Mutating a minibinder against an MPN family protein

The surface covered by the binder was a stretch of strands and loops on a Mov34/MPN/PAD-1 family protein from Bacillales. It combined aliphatic, aromatic and proline side chains with scattered polar and acidic groups, many of them near the target's C-terminus.

Target sequence: MKINNVLFTENSISNINKIIDQHELKTEIGGSLVGYQQDEQLIITHASDPGGTAKMAFDSIEIDGEYVTRFCNRLNELSNHKLYFLGDWHTHLSNNLNPSDRDLVAMKRLSNYTPYEYRDSLITVIINHYNPVKIKVYSLYKGRRLKTISNFIVPNPSWIGEYI

The starting design, a 79-residue minibinder: MSPPLILIYKDSEGTPSALVVTARTKEQEKLVKELRKELKELLKKNPTKEELDELFEKYRKKGGLEIIVAGNIIPYDKI

The two are predicted to dock like this:
């Protein structure tokens, strides 16, 4: 996978904002990202909540792997395999959107979904919890080198409501 | 059927815009490929917004392609 841009549909941003807004605890929150690749860009169409067994703290989150697997599989089936898991997102409770050591371990695990040595990993999206317009998108190049990826918000495709 | 074509582009004034094209039939998928080729060539000529809008309208009429354009998009990491 070679990734030059990440495009968030309005729906995916709405998913994330709603999840953040409904989260009442002073902890990090996050989930999975679903969409598709088009050329050298990822189109993020949906974002999941963290699931019922997620472990959330002020400086860390571990998403519910079984729940997010079901979330991604449901969208994959409903879309006739056009939509798939592209990475994860989580918030930081501060203006510092750099990956923590724990984030880097999780990103290394994501790099296992990209078996080709010259490929970008699936993405990690870090969002300012209290100012969620501030977003950083990362991948690990060849599973080692942290790479920041440019991102944009784009209109929903007309079919987006068929999978919500 | 193919997922939507989504492109970021600029007009001659440098205004960044997003194009979202949805095809629902195989005939429309062929038209999306044609639109993409014409758009690539047009962009090389530093087109005006009006020239781009004319191209998009041609394809709305020709095959009923669902084409959404949003102007003045801002890179999210620059807000």
């Amino acid at each position: 996978m070679k990734i030059n841009n990440v495009l968030f549909t309005e729906n995916s941003i709405s998913n994330i904002n709603k999840i953040i807004d409904q989260h009442e605890l002073k902890t990090e929150i996050g989930g999975s990202l679903v969409g598709y690749q088009q050329d050298e860009q990822l189109i993020i169409t949906h974002a999941s909540d963290p699931g019922g067994t997620a472990k959330m703290a002020f400086d860390s989150i571990e998403i519910d792997g079984e729940y997010v697997t079901r979330f991604c599989n449901r969208l994959n089936e409903l879309s006739n395999h056009k939509l798939y898991f592209l990475g994860d997102w989580h918030t930081h409770l501060s203006n510092n959107l750099n990956p923590s050591d724990r984030d880097l371990v999780a990103m290394k695990r994501l790099s296992n979904y990209t078996p080709y040595e010259y490929r970008d990993s699936l993405i990690t999206v870090i969002i300012n919890h209290y100012n969620p317009v501030k977003i950083k998108v990362y991948s690990l190049y060849k599973g080692r080198r942290l790479k920041t990826i440019s991102n944009f918000i784009v209109p929903n495709p007309s079919w987006i409501g068929e999978y919500i | 059927m193919s997922p939507p074509l989504i492109l970021i582009y600029k007009d001659s004034e440098g205004t960044p815009s997003a194009l979202v094209v949805t095809a629902r039939t195989k005939e429309q998928e062929k038209l999306v490929k044609e639109l993409r080729k014409e758009l690539k060539e047009l962009l090389k000529k530093n087109p005006t917004k009006e020239e781009l809008d004319e191209l998009f309208e041609k394809y709305r009429k020709k095959g009923g392609l669902e084409i959404i354009v949003a102007g003045n998009i801002i890179p999210y990491d620059k807000i």

Structures and binding changes alike came from a model's assessment of each variant's interface, not from measurement. Each variant was made from the current lead, initially the starting design, and compared with it.

The mutation I6H, in the binder's first strand, was predicted to be strongly deleterious. Isoleucine had packed against target L7, I43 and V154, while its backbone hydrogen-bonded to Q38 and Q41. With histidine, the model could not place the binder reliably. A polar imidazole was probably a poor match for these aliphatic neighbours.

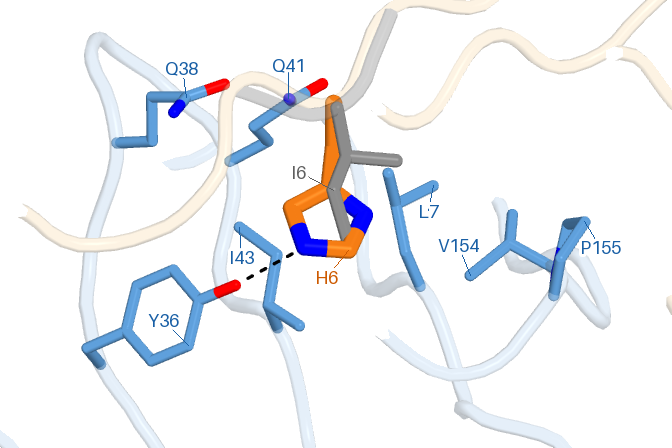
I6H near target L7, I43 and V154, with the old side chain gray, the new one orange and target residues blue. In every panel, a dashed line is a polar contact in that particular model; a bond that most other predictions lack is treated as absent in the text.

A18Q, in the second strand, was also predicted to be strongly deleterious. The alanine methyl had rested against target V154, and the variant had no dependable binding arrangement. Glutamine may have been too long for the space.

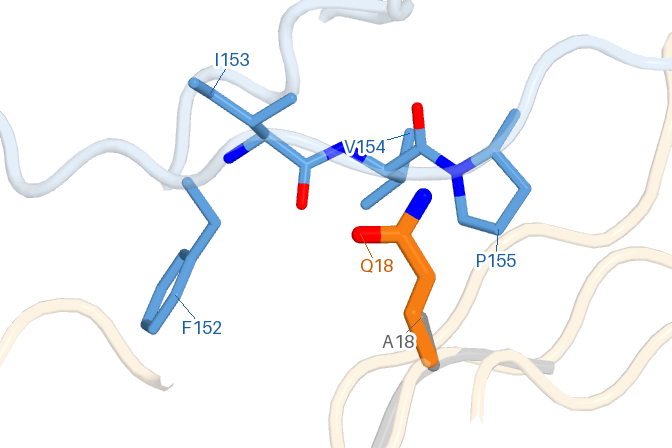
A18Q laid onto the earlier design's pose, near target F152, I153, V154 and P155.

For E50K, in the second helix, the prediction was neutral. Neither glutamate nor lysine made lasting contact with the target, which probably explained why the charge could be reversed. The mutation was not retained.

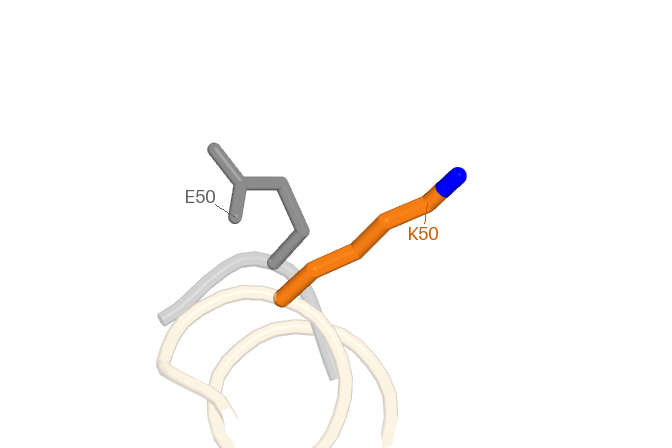
E50K, with no target residue close enough to be drawn.

A18L gave a strongly deleterious prediction. Leucine was hydrophobic like target V154, yet the contact made by alanine gave way to an uncertain placement of the binder. Since polar and nonpolar replacements had fared alike, size was the likelier constraint at position 18.

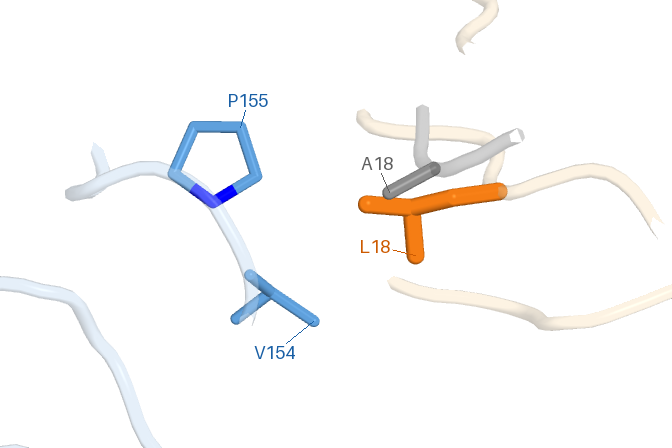
A18L beside target V154 and P155.

L5R, in the first strand, was predicted to be deleterious. Leucine had only grazed target Q38, but with arginine the complex could not be modelled with confidence. So slight an original contact did not explain the result, and the starting design remained the current lead.

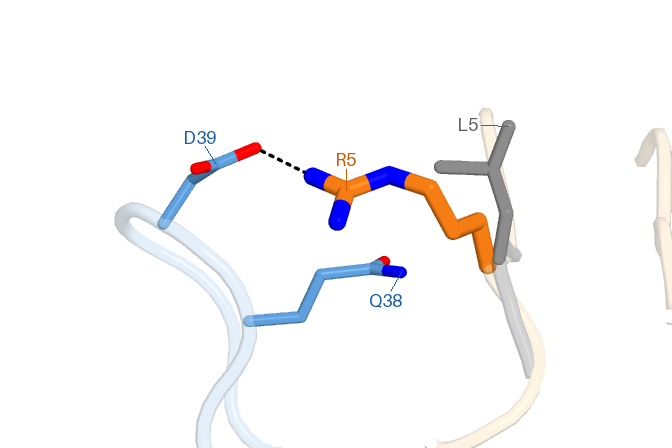
L5R near target Q38 and D39.

P16Q, in the second strand, was predicted to be strongly beneficial. Proline had made no persistent target contact, and glutamine merely brushed target F152. Other binder residues gained more: I73 now packed against F152, and Y76 against both F8 and F152. Proline restricts the backbone and lacks an amide hydrogen, so replacing it may have regularized the strand and helped nearby residues settle. This variant became the current lead, and P16Q was carried forward.

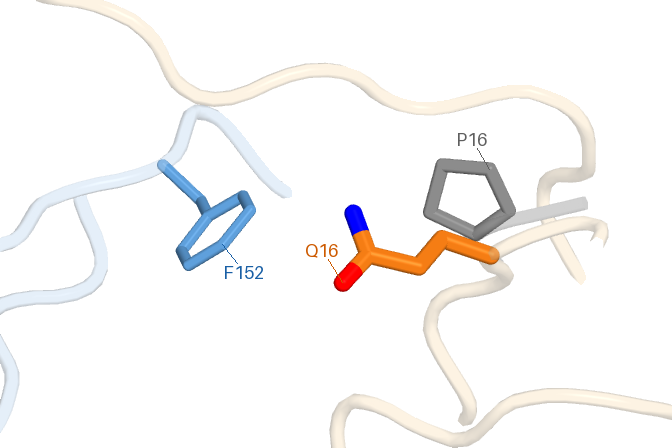
P16Q beside target F152.

Together, L5I in the first strand and I74R in a loop were predicted to be deleterious. Isoleucine at position 5 packed against target Q38, which leucine had only grazed. Arginine at position 74 kept a light touch on target F152 and added one on I153, while binder Q16 moved closer to F152. These gains did not account for the outcome, and neither mutation could be blamed individually.

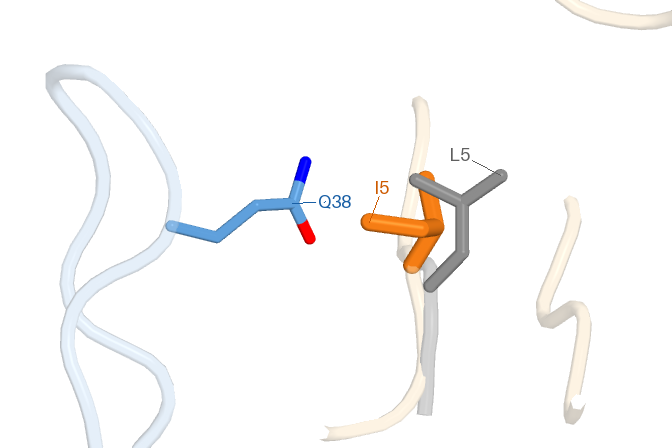
L5I beside target Q38.

The pair T22L and R36L drew a strongly deleterious prediction. Threonine, in the second strand, had lain at the edge of target P157, S158 and W159, while arginine, in the first helix, had formed a salt bridge with target D39. The variant had no reliable docking arrangement. Leucine cannot form that bridge, a plausible cause, although the two mutations were not separated here.

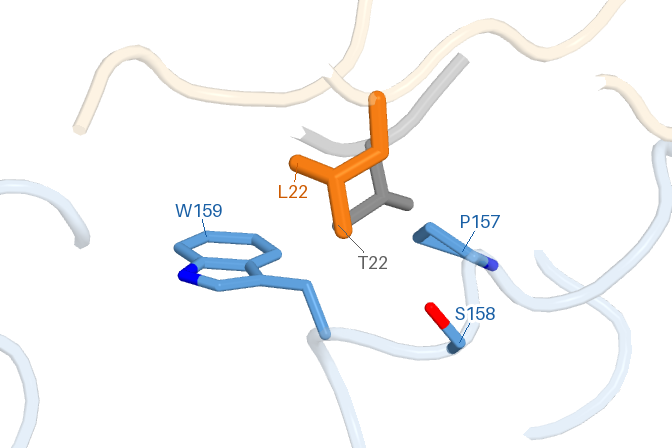
T22L near target P157, S158 and W159.

I6Y was predicted to be neutral. Tyrosine preserved isoleucine's packing against target L7, I43 and V154 and the backbone hydrogen bonds to Q38 and Q41. It also packed against target Y36 and hydrogen-bonded to the backbone of P155. Elsewhere, binder Q16 gained packing on F152, while binder V20 lost it on P157. The site evidently had room for a large ring, perhaps because the hydroxyl found a partner, but the current lead was unchanged.

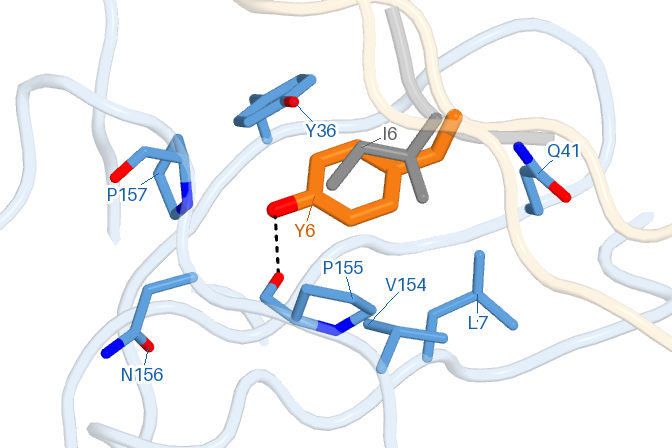
I6Y among target L7, Y36, Q41, V154 and P155.

The prediction for L7E, in the binder's first strand, was strongly deleterious. Leucine had made only marginal contact with target Q38, yet glutamate left the binder without a well-defined position. The charge may have disturbed the binder's own packing, as the lost contact alone seemed too small a cause.

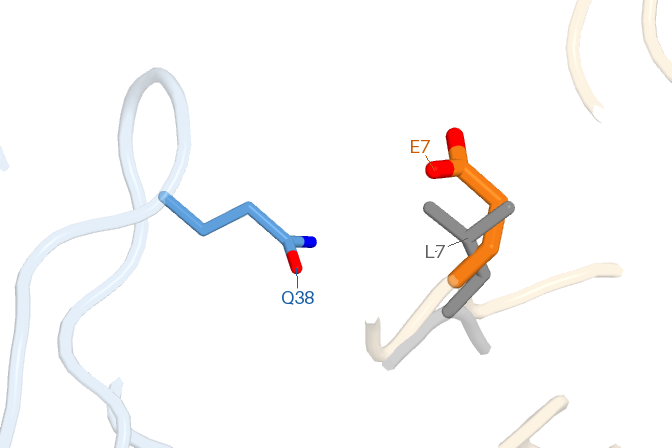
L7E laid onto the earlier design's pose, near target Q38.

Combining the loop mutations P4K and I74K was predicted to be strongly deleterious. Proline had packed against target Y36, P157 and W159 and made a backbone hydrogen bond to Y36, whereas lysine only skimmed Y36 and Q38. Position 74 touched target F152 lightly before and after, but binder I73 lost its packing there. Proline's compact ring suits aromatic neighbours, so its removal was the more visible suspect, though I74K could have contributed.

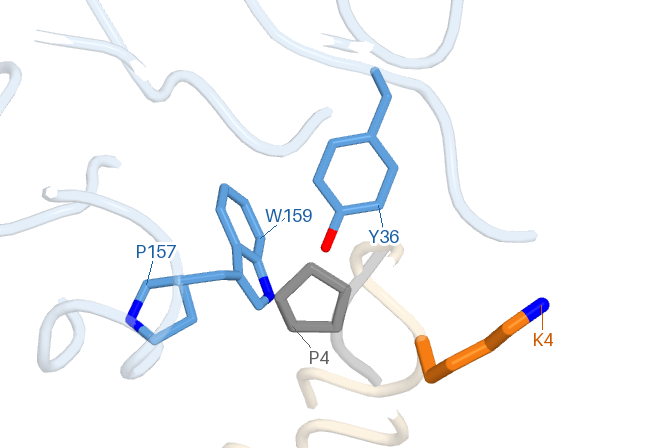
P4K near target Y36, P157 and W159.

V20I with Y76W was predicted to be deleterious. Isoleucine, in the second strand, kept valine's packing against target P155 and P157. In the loop, tryptophan retained tyrosine's contacts with target F8, I13, I135, N151, F152 and I153, including the backbone hydrogen bond with N151. However, it lost the packing on V133 and the hydrogen bond to the backbone of P132. Tyrosine's shape and hydroxyl may have fitted better, but an effect of V20I was not excluded.

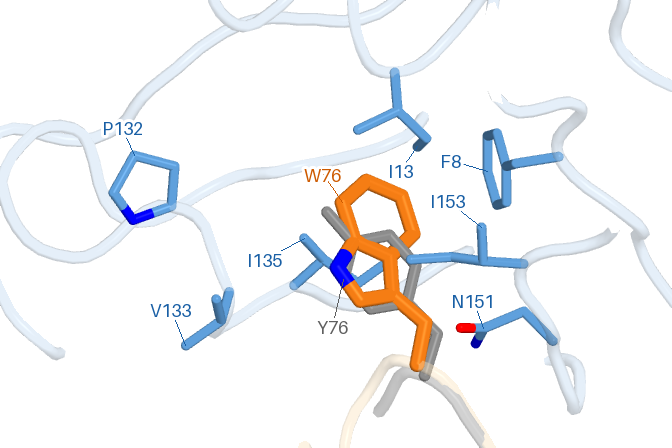
Y76W among target F8, I13, P132, V133, I135, N151 and I153.

On its own, R36I was predicted to be strongly deleterious. The salt bridge to target D39 disappeared, and isoleucine made no lasting target contact in its place. New packing of binder L5 against target Q38 did not compensate. Consistent with the earlier variant containing R36L, this suggested that position 36 needed a long, positive side chain.

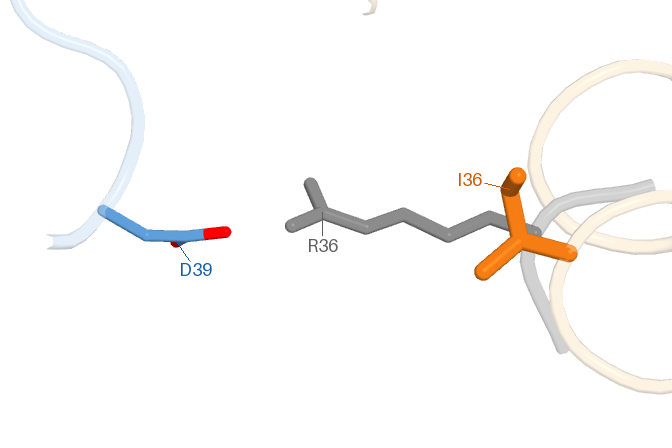
R36I near target D39.

T22D received a deleterious prediction. Where threonine had made only glancing contact, aspartate packed against target P157, S158 and W159 and hydrogen-bonded to W159 and to the side chain and backbone of S158. Binder I79 lost its packing on target V133. The cost of taking a carboxylate out of water may have outweighed the new bonds, but the contacts did not settle the question.

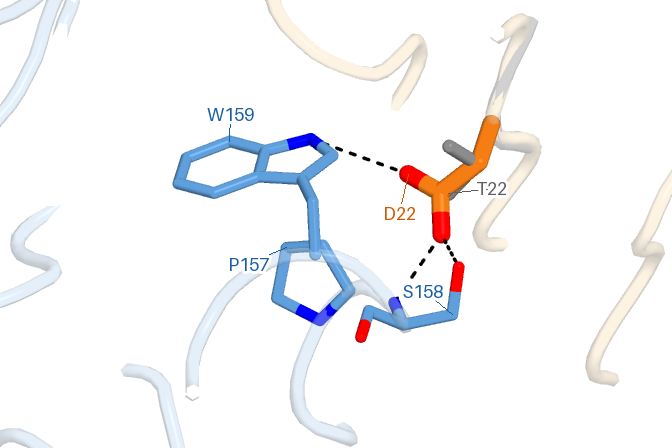
T22D beside target P157, S158 and W159.

I6F and E66T together were predicted to be strongly deleterious. Isoleucine had occupied the patch formed by target L7, I43 and V154, and glutamate, in the third strand, had hydrogen-bonded to target S158. No trustworthy complex emerged for the variant. The tolerance of tyrosine argued against ring size as the cause. Phenylalanine's lack of a hydroxyl or threonine's short reach might each have mattered.

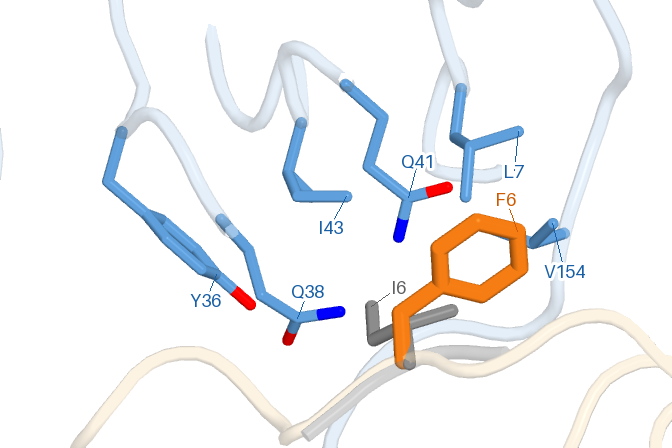
I6F laid onto the earlier design's pose, near target L7, Y36, I43 and V154.

I6Y combined with A70E was predicted to be beneficial. Tyrosine again kept isoleucine's contacts and added packing on target Y36 and a hydrogen bond to the P155 backbone. Glutamate, in the third strand, packed against P155 as alanine had, but lay close to the like charge of target E10. Binder A18 lost its packing on target V154, and binder I79 on V133. Because I6Y alone had been neutral, the gain seemed to require A70E, by itself or in concert with tyrosine, although the contacts did not show why. Both mutations were retained.

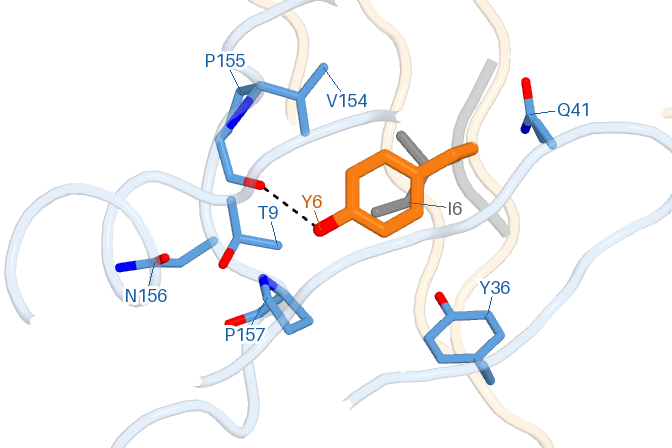
I6Y near target T9, Y36, Q41, V154, P155 and P157.

This variant, carrying I6Y, P16Q and A70E, was the best overall. Its interface was modelled with confidence, and its predicted binding was much better than that of the starting design.

Final sequence: MSPPLYLIYKDSEGTQSALVVTARTKEQEKLVKELRKELKELLKKNPTKEELDELFEKYRKKGGLEIIVEGNIIPYDKI

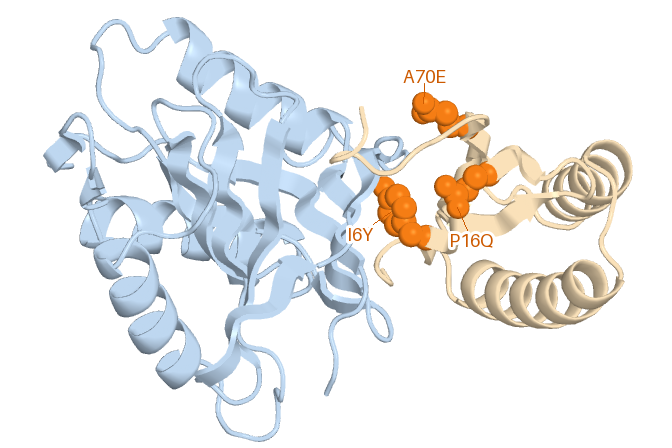
The final complex, with the target pale blue, the binder pale orange and side chains that differ from the start as orange spheres.

Overall, the predictions favored a binder with isoleucine or tyrosine at position 6, covering target L7, I43 and V154 while its backbone bonded to Q38 and Q41. They also favored arginine at position 36 opposite target D39, a small residue at 18, and glutamine over proline at 16, beside target F152. Glutamate at 70 helped in the company of Y6. With less certainty, since they were changed only in pairs, the predictions supported keeping binder P4 against target Y36, P157 and W159, binder Y76 against F8, I13, V133 and I135, and binder E66 at S158. The substitutions to avoid were histidine at 6, bulk at 18, aliphatic residues at 36, and the charges tried at 5, 7 and 22, the last even though it added hydrogen bonds.